Side-chain swaps in a nanobody against thioredoxin

The target was thioredoxin, with the sequence: MGDHGNVKIVTDKSDLEKILKDAGGKLVIIDFSAKWCGPCKNIHPKYTALSSQYSDAVFLTVDVDDAEEIAAAYDVSSMPTFVFVKNGKSVERFSGANPTKLEEMINKLK

The starting nanobody, numbered sequentially along its chain, was: ELQLVESGGGLVQAGGSLTVSCAASGRTSSIKRMGWSRQAPGKERELVAVIFKVGITSYADTVKGRFTISRDNAKNTLYLQMNSLKPEDTAMYYCAAGVSGDKGFEYWGQGTQVTVSG

Here is the predicted structure of the unmutated complex.
């Protein structure tokens, strides 16, 4: 996943924890994804566009093949899964490549 | 040295269910992901389901909600439970395994035929 707009790729659990702490009250979105996930590839252009459109939120991607410790910590069962974090706590999540729901959730939680 | 052998294919009526299996042998500890692909006559292979080492799954939209991939690590066996089968699900189903981070699926079985009659 090379072409990400304002999306940050995270592989290290301690780096993720630092990002979440530093974000404070800002919305953080975590996209749990993989190279061999068709639906993940299908929604990626929308996720990238949203990261540029909603610059007051933090957009992350975790590749489950590369970041096994993070994937295990979030109890993700299917992909893509989007986890929404505020003040260091998961406040919502959903699975599936649903671009409308993704944007609606960002607007609700930002 | 990693070998994959599919079984369980057959003829099934539309709306029916079928489970196909894939027995893995050899250097199974190196597997990072396993999956099922299918190929209907005259069409390209389609990756329909993937299960990753950590247990996370991904499905093609064409089978999501109807197919379930699962794995029995003790038996080194991969399963695909197929429900609500449609004639368009008719294909040769191939088991696949990937051991590298960058190359997808390096090992493939010989396939098992699933035929869905309408």
């Amino acid at each position: 996943m090379g072409d990400h707009g304002n999306v940050k790729i995270v592989t290290d659990k301690s780096d993720l924890e630092k990002i979440l702490k530093d974000a404070g009250g800002k919305l953080v979105i975590i996209d749990f994804s993989a190279k061999w996930c068709g639906p993940c590839k299908n929604i990626h252009p929308k996720y990238t566009a949203l990261s540029s459109q909603y610059s007051d939120a933090v957009f992350l991607t975790v590749d489950v093949d590369d970041a096994e410790e993070i994937a295990a910590a979030y109890d993700v069962s299917s992909m893509p899964t989007f986890v929404f974090v505020k003040n260091g706590k998961s406040v919502e999540r959903f699975s599936g490549a649903n671009p409308t729901k993704l944007e609606e959730m960002i607007n609700k939680l930002k | 040295e990693l070998q994959l052998v599919e079984s369980g294919g057959g003829l099934v009526q539309a709306g029916g269910s079928l489970t196909v299996s894939c027995a893995a042998s050899g250097r199974t500890s190196s597997i990072k992901r396993m999956g099922w692909s299918r190929q209907a006559p005259g069409k390209e292979r389609e990756l329909v389901a993937v299960i990753f080492k950590v247990g996370i799954t991904s499905y093609a939209d064409t089978v999501k909600g109807r197919f379930t991939i699962s794995r029995d690590n003790a038996k080194n066996t991969l399963y695909l439970q197929m429900n609500s089968l449609k004639p368009e699900d008719t294909a040769m189903y191939y088991c696949a395994a990937g051991v590298s981070g960058d190359k997808g699926f390096e090992y493939w079985g010989q396939g098992t035929q699933v035929t869905v009659s309408g």

All structures and binding outcomes described here were computed, not measured.

The first mutant changed G to K at position 101, in the binder's CDR3. Taken alone, it was predicted to bind about as tightly as the starting design. Glycine had grazed the target's K35 and W36, and lysine only brushed its K35 and D66, forming no salt bridge. The binder's F105 came to rest against the target's W36, without net benefit. The starting sequence remained the working design.

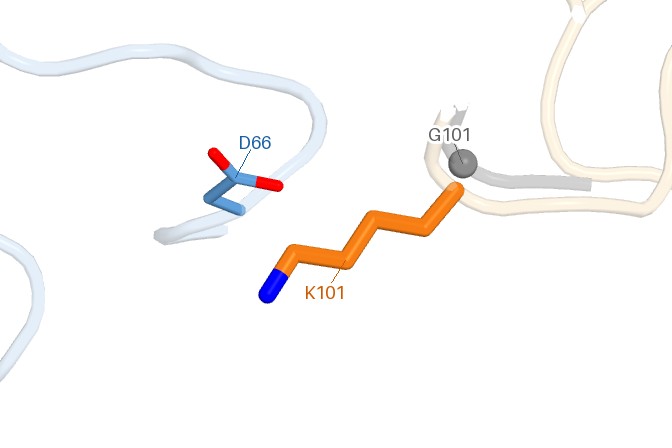
G to K at binder position 101 beside the target's D66, with the old side chain gray, the new one orange and the target residue blue. The close-ups each come from a single predicted structure, whose polar contacts are dashed; the text goes by what most predictions agree on, which may be fewer bonds.

The next swap was V to K at position 54, in CDR2, and in the prediction it underperformed the working design. Valine had packed against the target's E68, a helix residue. Although lysine offered a complementary charge, the mutant could not be placed with confidence. A compact nonpolar group may have suited this spot better than a long, charged one, and valine was kept.

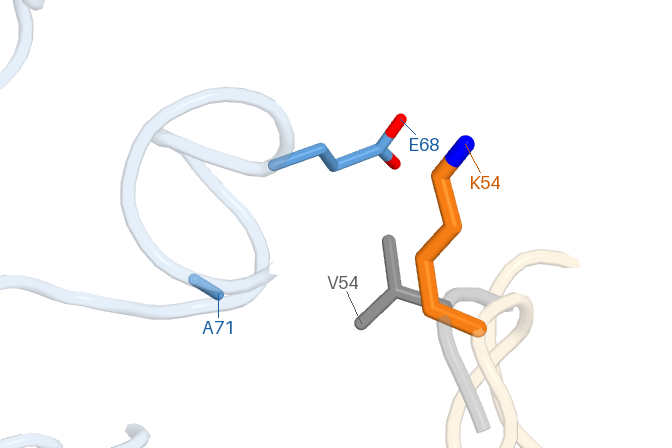
V to K at binder position 54, with the target's E68 and A71.

Swapping K to R at position 32, in CDR1, left the nanobody an about equally good binder in the model. Lysine had donated a hydrogen bond to the backbone of the target's D65. Arginine preserved it and added salt bridges to the target's D65 and D66. Such pairs can repay little more than the cost of shedding water, which may explain the tie. Lysine stayed.

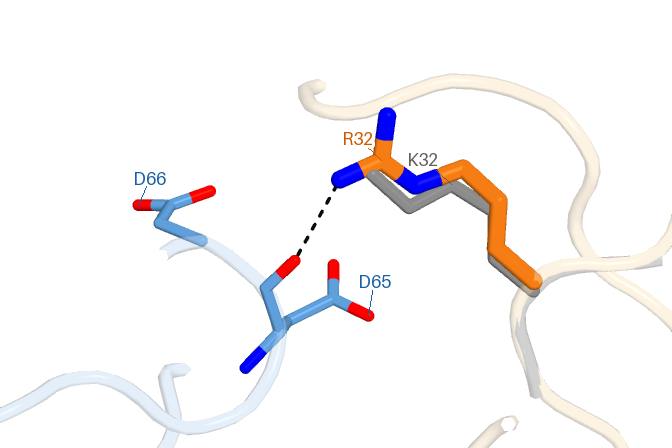
K to R at binder position 32, with the target's D65 and D66.

For K to R at position 103, in CDR3, the computed verdict was that binding held steady. Either side chain made only glancing contact with the target's W36. Arginine can stack on an aromatic ring, but no such packing appeared, and the swap was not carried forward.

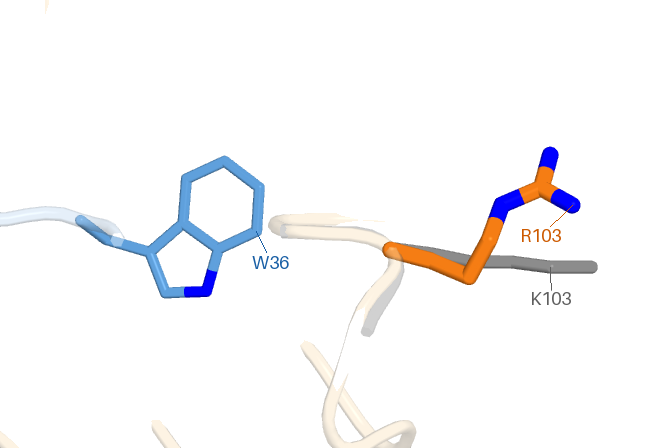
K to R at binder position 103, near the target's W36.

The mutant with S to R at position 58, in CDR2, was predicted to bind far worse. Serine had sat against C37 in a target loop, whereas arginine yielded no reliable arrangement of the complex. A space that suited so small a residue probably could not take a long, charged one. Serine was retained.

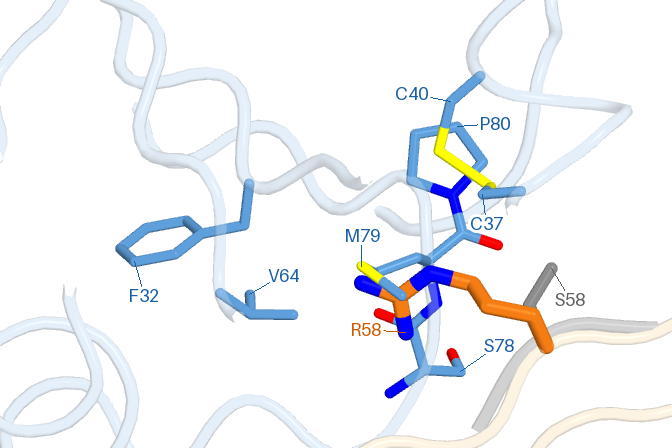
S to R at binder position 58, laid onto the earlier design's pose among target residues including C37, C40, S78 and M79.

Changing Y to V at position 59, in CDR2, had a favorable effect on predicted binding. Tyrosine and valine alike barely reached the target's P39, so their own contacts did not explain the gain. Nearby, however, the binder's framework residue D61 acquired a hydrogen bond to N42 in a target helix, suggesting an indirect effect on how this stretch settled. V59 entered the working design.

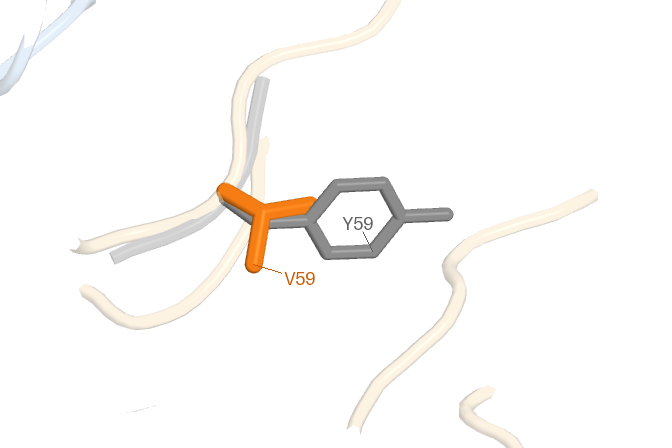
Y to V at binder position 59, with no target residue close enough to be drawn.

On its own, T to L at position 57, in CDR2, was expected to loosen binding. The main chain of T57 had hydrogen-bonded to the main chain of the target's S77 and M79, and the residue had made a further bond to that S77 backbone. Leucine kept the main-chain pairing but lost the further bond, which may have contributed to the decline. The swap was dropped.

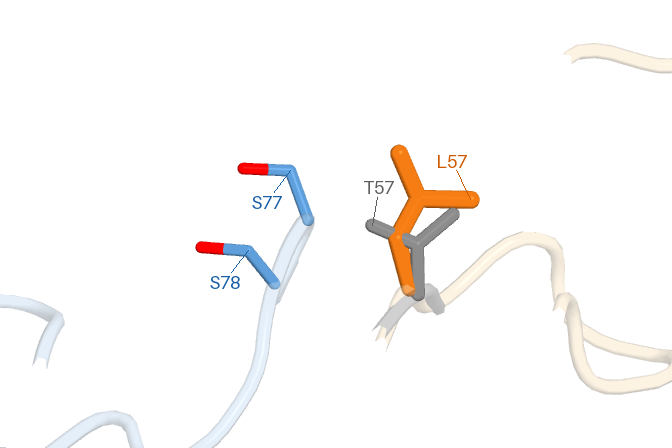
T to L at binder position 57, with the target's S77 and S78.

With R to E at position 33, in CDR1, the mutant stood far below the working design in predicted binding. Arginine had lain against the target's W36 while forming a salt bridge with its D65. Glutamate gave no dependable model of the complex, plausibly because it put a negative charge beside that aspartate and offered less surface to the ring. R33 remained.

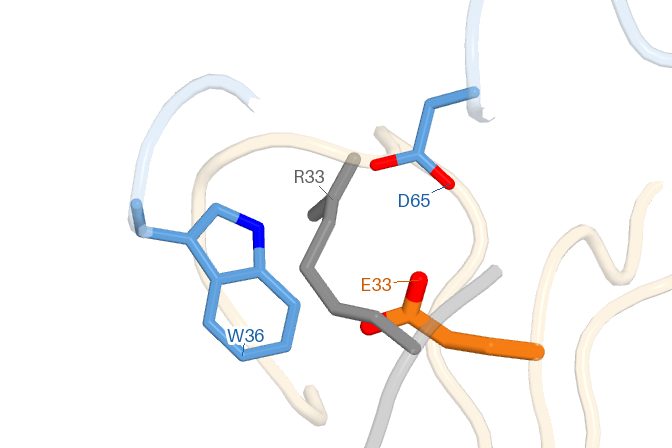
R to E at binder position 33, with the target's W36 and D65.

The swap of F to M at position 52, in CDR2, left a binder of about the same predicted strength. Phenylalanine had covered the target's A34, V64, D65 and M79; methionine kept V64 and D65 and reached W36 in place of the others. The binder's V50 and S58 also met that tryptophan, but its V54 and D61 lost their respective contacts with the target's E68 and N42. Gains and losses appeared to cancel, and the working design was unchanged.

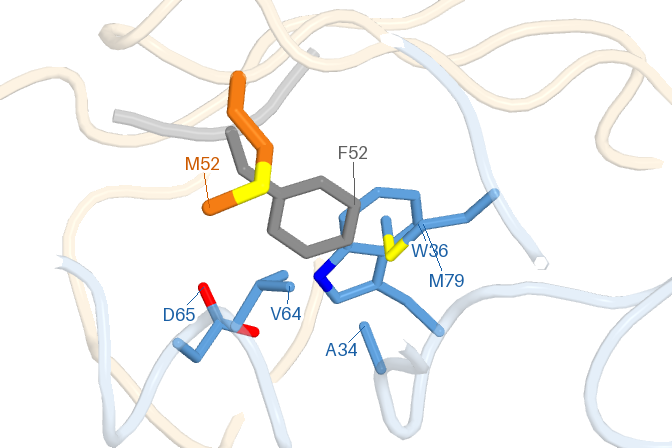
F to M at binder position 52, with the target's A34, W36, V64, D65 and M79.

For K to R at position 53, in CDR2, the modelled verdict was improved binding. Lysine had scarcely met the target's E68, but arginine formed a salt bridge with it. The binder's K32 also regained the hydrogen bond to the target's D65 backbone seen in the starting model. Since the charge was unchanged, the reach and shape of the guanidinium group probably mattered. R53 was carried forward with V59.

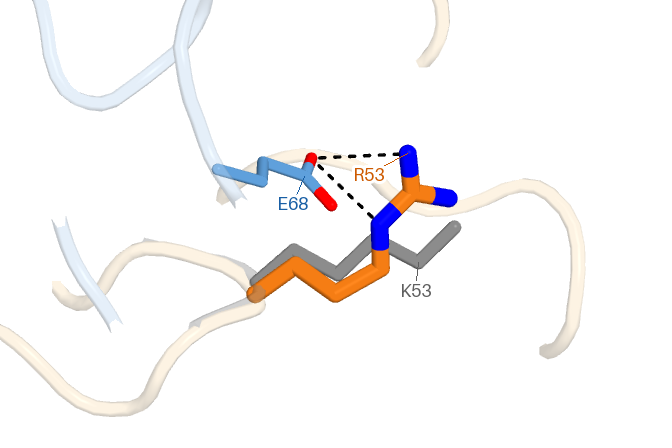
K to R at binder position 53, with the target's E68.

The mutant carrying G to P at position 104, in CDR3, bound the target worse in the prediction. Proline packed against the target's W36, which glycine had only skimmed, and the binder's R53 gained packing against the target's E68. Yet the binder's L47 and F105 both lost their hold on that tryptophan. Proline's restricted backbone may have bought a local contact at the expense of others, and glycine was kept.

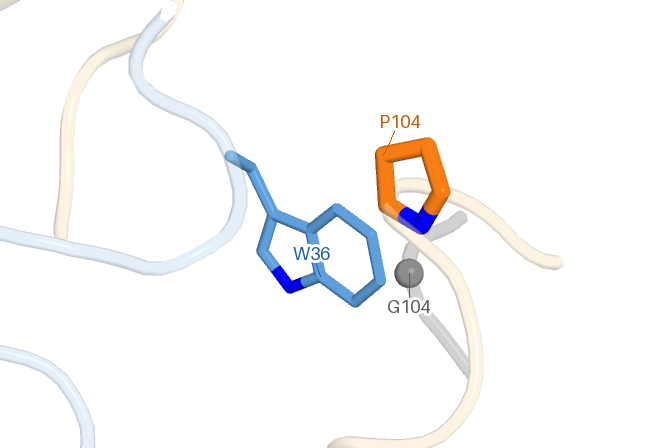
G to P at binder position 104, with the target's W36.

T to L at position 57 was tried again, now alongside V59 and R53, and its computed effect on binding was strongly unfavorable. This time threonine and leucine made the same main-chain bonds to the target's S77 and M79, while the link from the binder's D61 to the target's N42 disappeared. The bond lost in the earlier leucine mutant thus could not be the whole explanation, and the contacts left the size of this drop unclear. Leucine was again set aside.

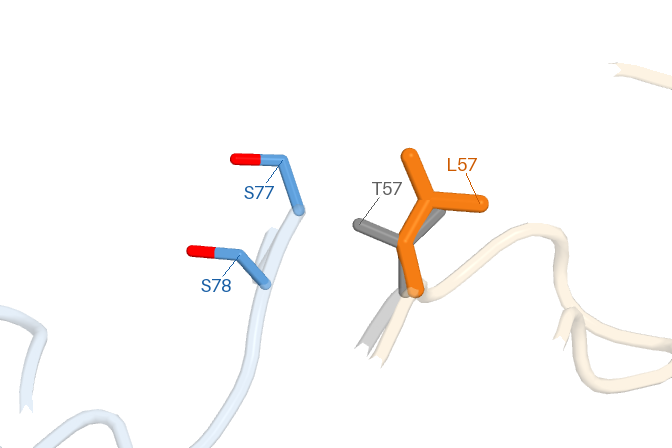
T to L at binder position 57, shown beside the target's S77 and S78.

Taken by itself, F to Y at position 52 was predicted to tighten binding. Tyrosine preserved the ring's packing against the target's A34, V64, D65 and M79. Around it, the binder's R53 settled against the target's E68, and the binder's S58 against the target's M79. The added hydroxyl showed no hydrogen bond to the target in this model, so the benefit may have come from a closer seating of CDR2. Y52 joined the working design.

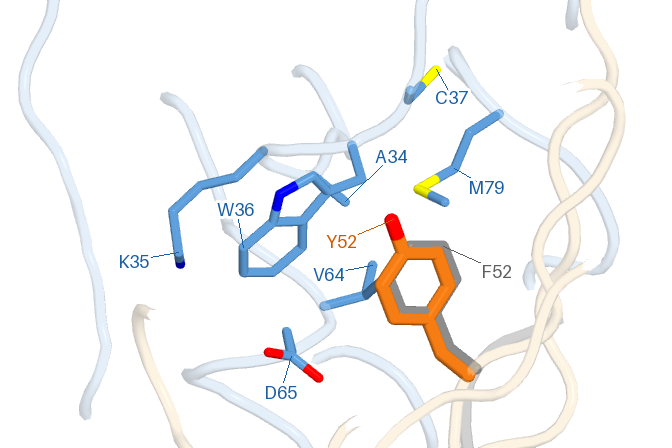
F to Y at binder position 52, among target residues including A34, W36, V64, D65 and M79.

The mutant with I to Y at position 56, in CDR2, fell far short of the working design in modelled binding. Isoleucine had nestled among the target's V64, V76, S78 and M79, a largely nonpolar patch. With tyrosine, no convincing bound arrangement emerged. Its long, flat, polar-tipped side chain was presumably a poor match for a site that suited a branched aliphatic one. I56 stayed.

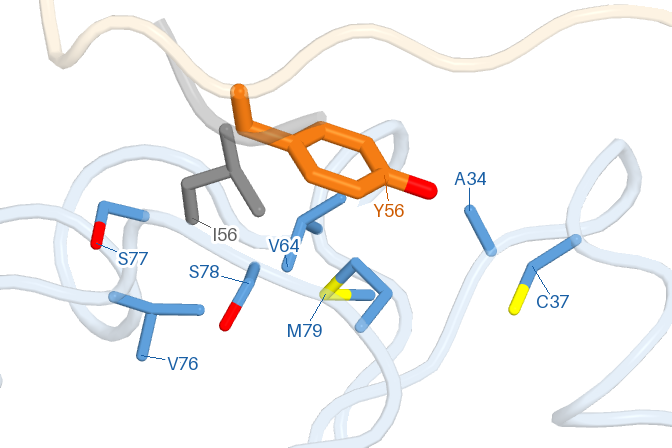
I to Y at binder position 56, among target residues including V64, V76, S78 and M79.

Swapping R to I at position 33 left a far weaker binder by prediction. Arginine had combined packing on the target's W36 with a salt bridge to its D65, and with isoleucine the binder's placement became uncertain. Because a neutral residue fared badly too, charge repulsion alone seemed an incomplete account of the glutamate result. The position appeared to need arginine's reach and positive charge, and R33 was retained.

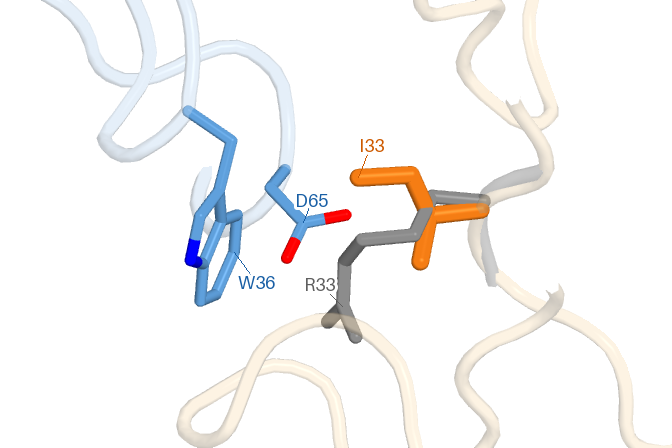
R to I at binder position 33, laid onto the earlier design's pose beside the target's W36 and D65.

For T to W at position 57, the verdict was an improvement in predicted binding. Tryptophan kept the main-chain pairing with the target's S77 and M79 and the further bond to that S77 backbone, while adding packing against the target's S77 and S78. The binder's Y52 gained a hydrogen bond to the backbone of the target's W36, although the binder's R53 lost its packing on the target's E68. Bulk alone was evidently not leucine's problem; the broad indole may have supplied a surface that leucine could not. W57 was carried forward.

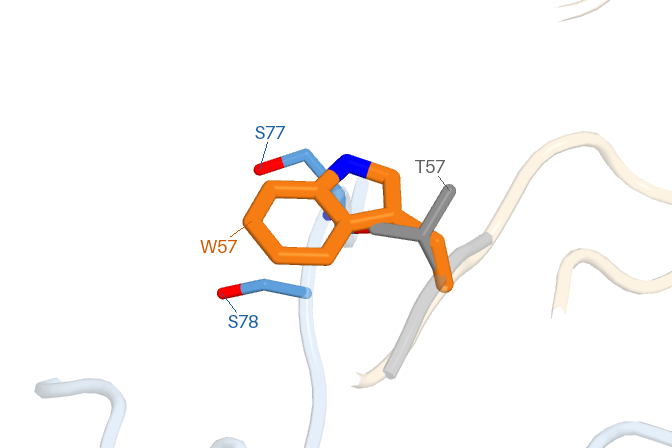
T to W at binder position 57, with the target's S77 and S78.

The mutant with S to F at position 58 was computed to bind far worse. Serine by then lay against both C37 and M79 of the target, and phenylalanine produced no trustworthy model of the complex. Sulfur-containing side chains often pack well with aromatic rings, so lack of room seemed a likelier cause than unsuitable chemistry. The swap was discarded.

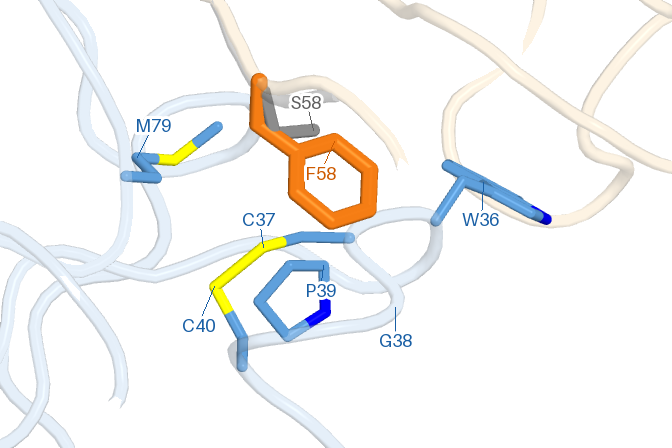
S to F at binder position 58, laid onto the earlier design's pose among target residues including W36, C37, P39 and M79.

Changing S to M at position 58 had a strongly unfavorable effect on predicted binding. Serine's fit against the target's C37 and M79 again gave way to a complex of uncertain geometry. A flexible, uncharged side chain had now fared like arginine and phenylalanine, pointing to size as the shared difficulty. Serine stayed.

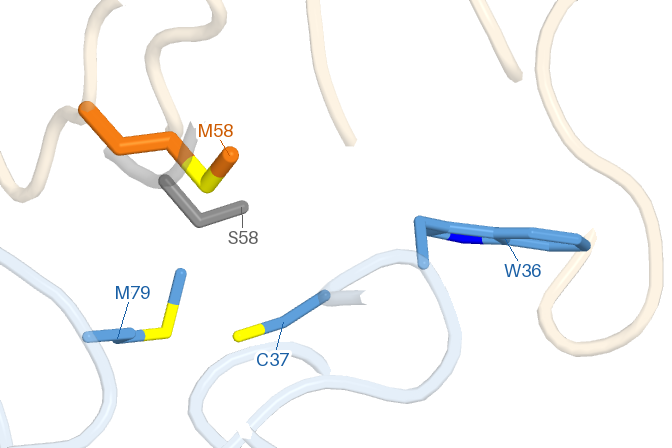
S to M at binder position 58, with the target's W36, C37 and M79.

The best design of the series combined F to Y at position 52, K to R at position 53, T to W at position 57 and Y to V at position 59. It was predicted to bind far better than the start, and its interface was modelled with confidence.

Its sequence was: ELQLVESGGGLVQAGGSLTVSCAASGRTSSIKRMGWSRQAPGKERELVAVIYRVGIWSVADTVKGRFTISRDNAKNTLYLQMNSLKPEDTAMYYCAAGVSGDKGFEYWGQGTQVTVSG

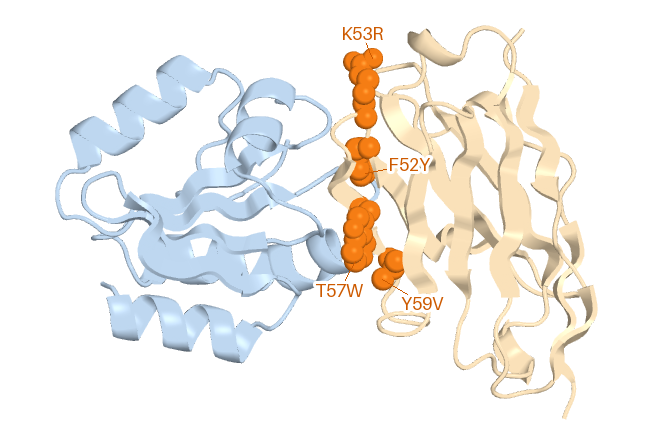
The whole final complex, with the target pale blue, the binder pale orange and the side chains that differ from the start as orange spheres.

Against this target, the predictions favored an interface carried mainly by CDR2, with the backbone at binder position 57 paired to the target's S77 and M79. Tryptophan served best there, ahead of threonine and then leucine. On either side, they favored a branched aliphatic residue, I56, in the target's patch around V64, V76 and M79, and a small one, S58, against its C37. Binder position 52 did best with tyrosine, which offered both ring packing and, in the final model, a hydrogen bond. Valine was preferred to lysine at position 54 and to tyrosine at position 59.

Around this core, the predictions favored well-placed positive charges facing the target's D65 and E68: arginine at binder position 33, which also covered the target's W36, arginine at 53, and either lysine or arginine at 32. The binder's D61 and F105 added contacts with the target's N42 and W36, respectively, while the swaps at binder positions 101 and 103 made little difference. The models argued against large side chains at 58, tyrosine at 56, leucine at 57, proline at 104, and an acidic or aliphatic replacement for R33.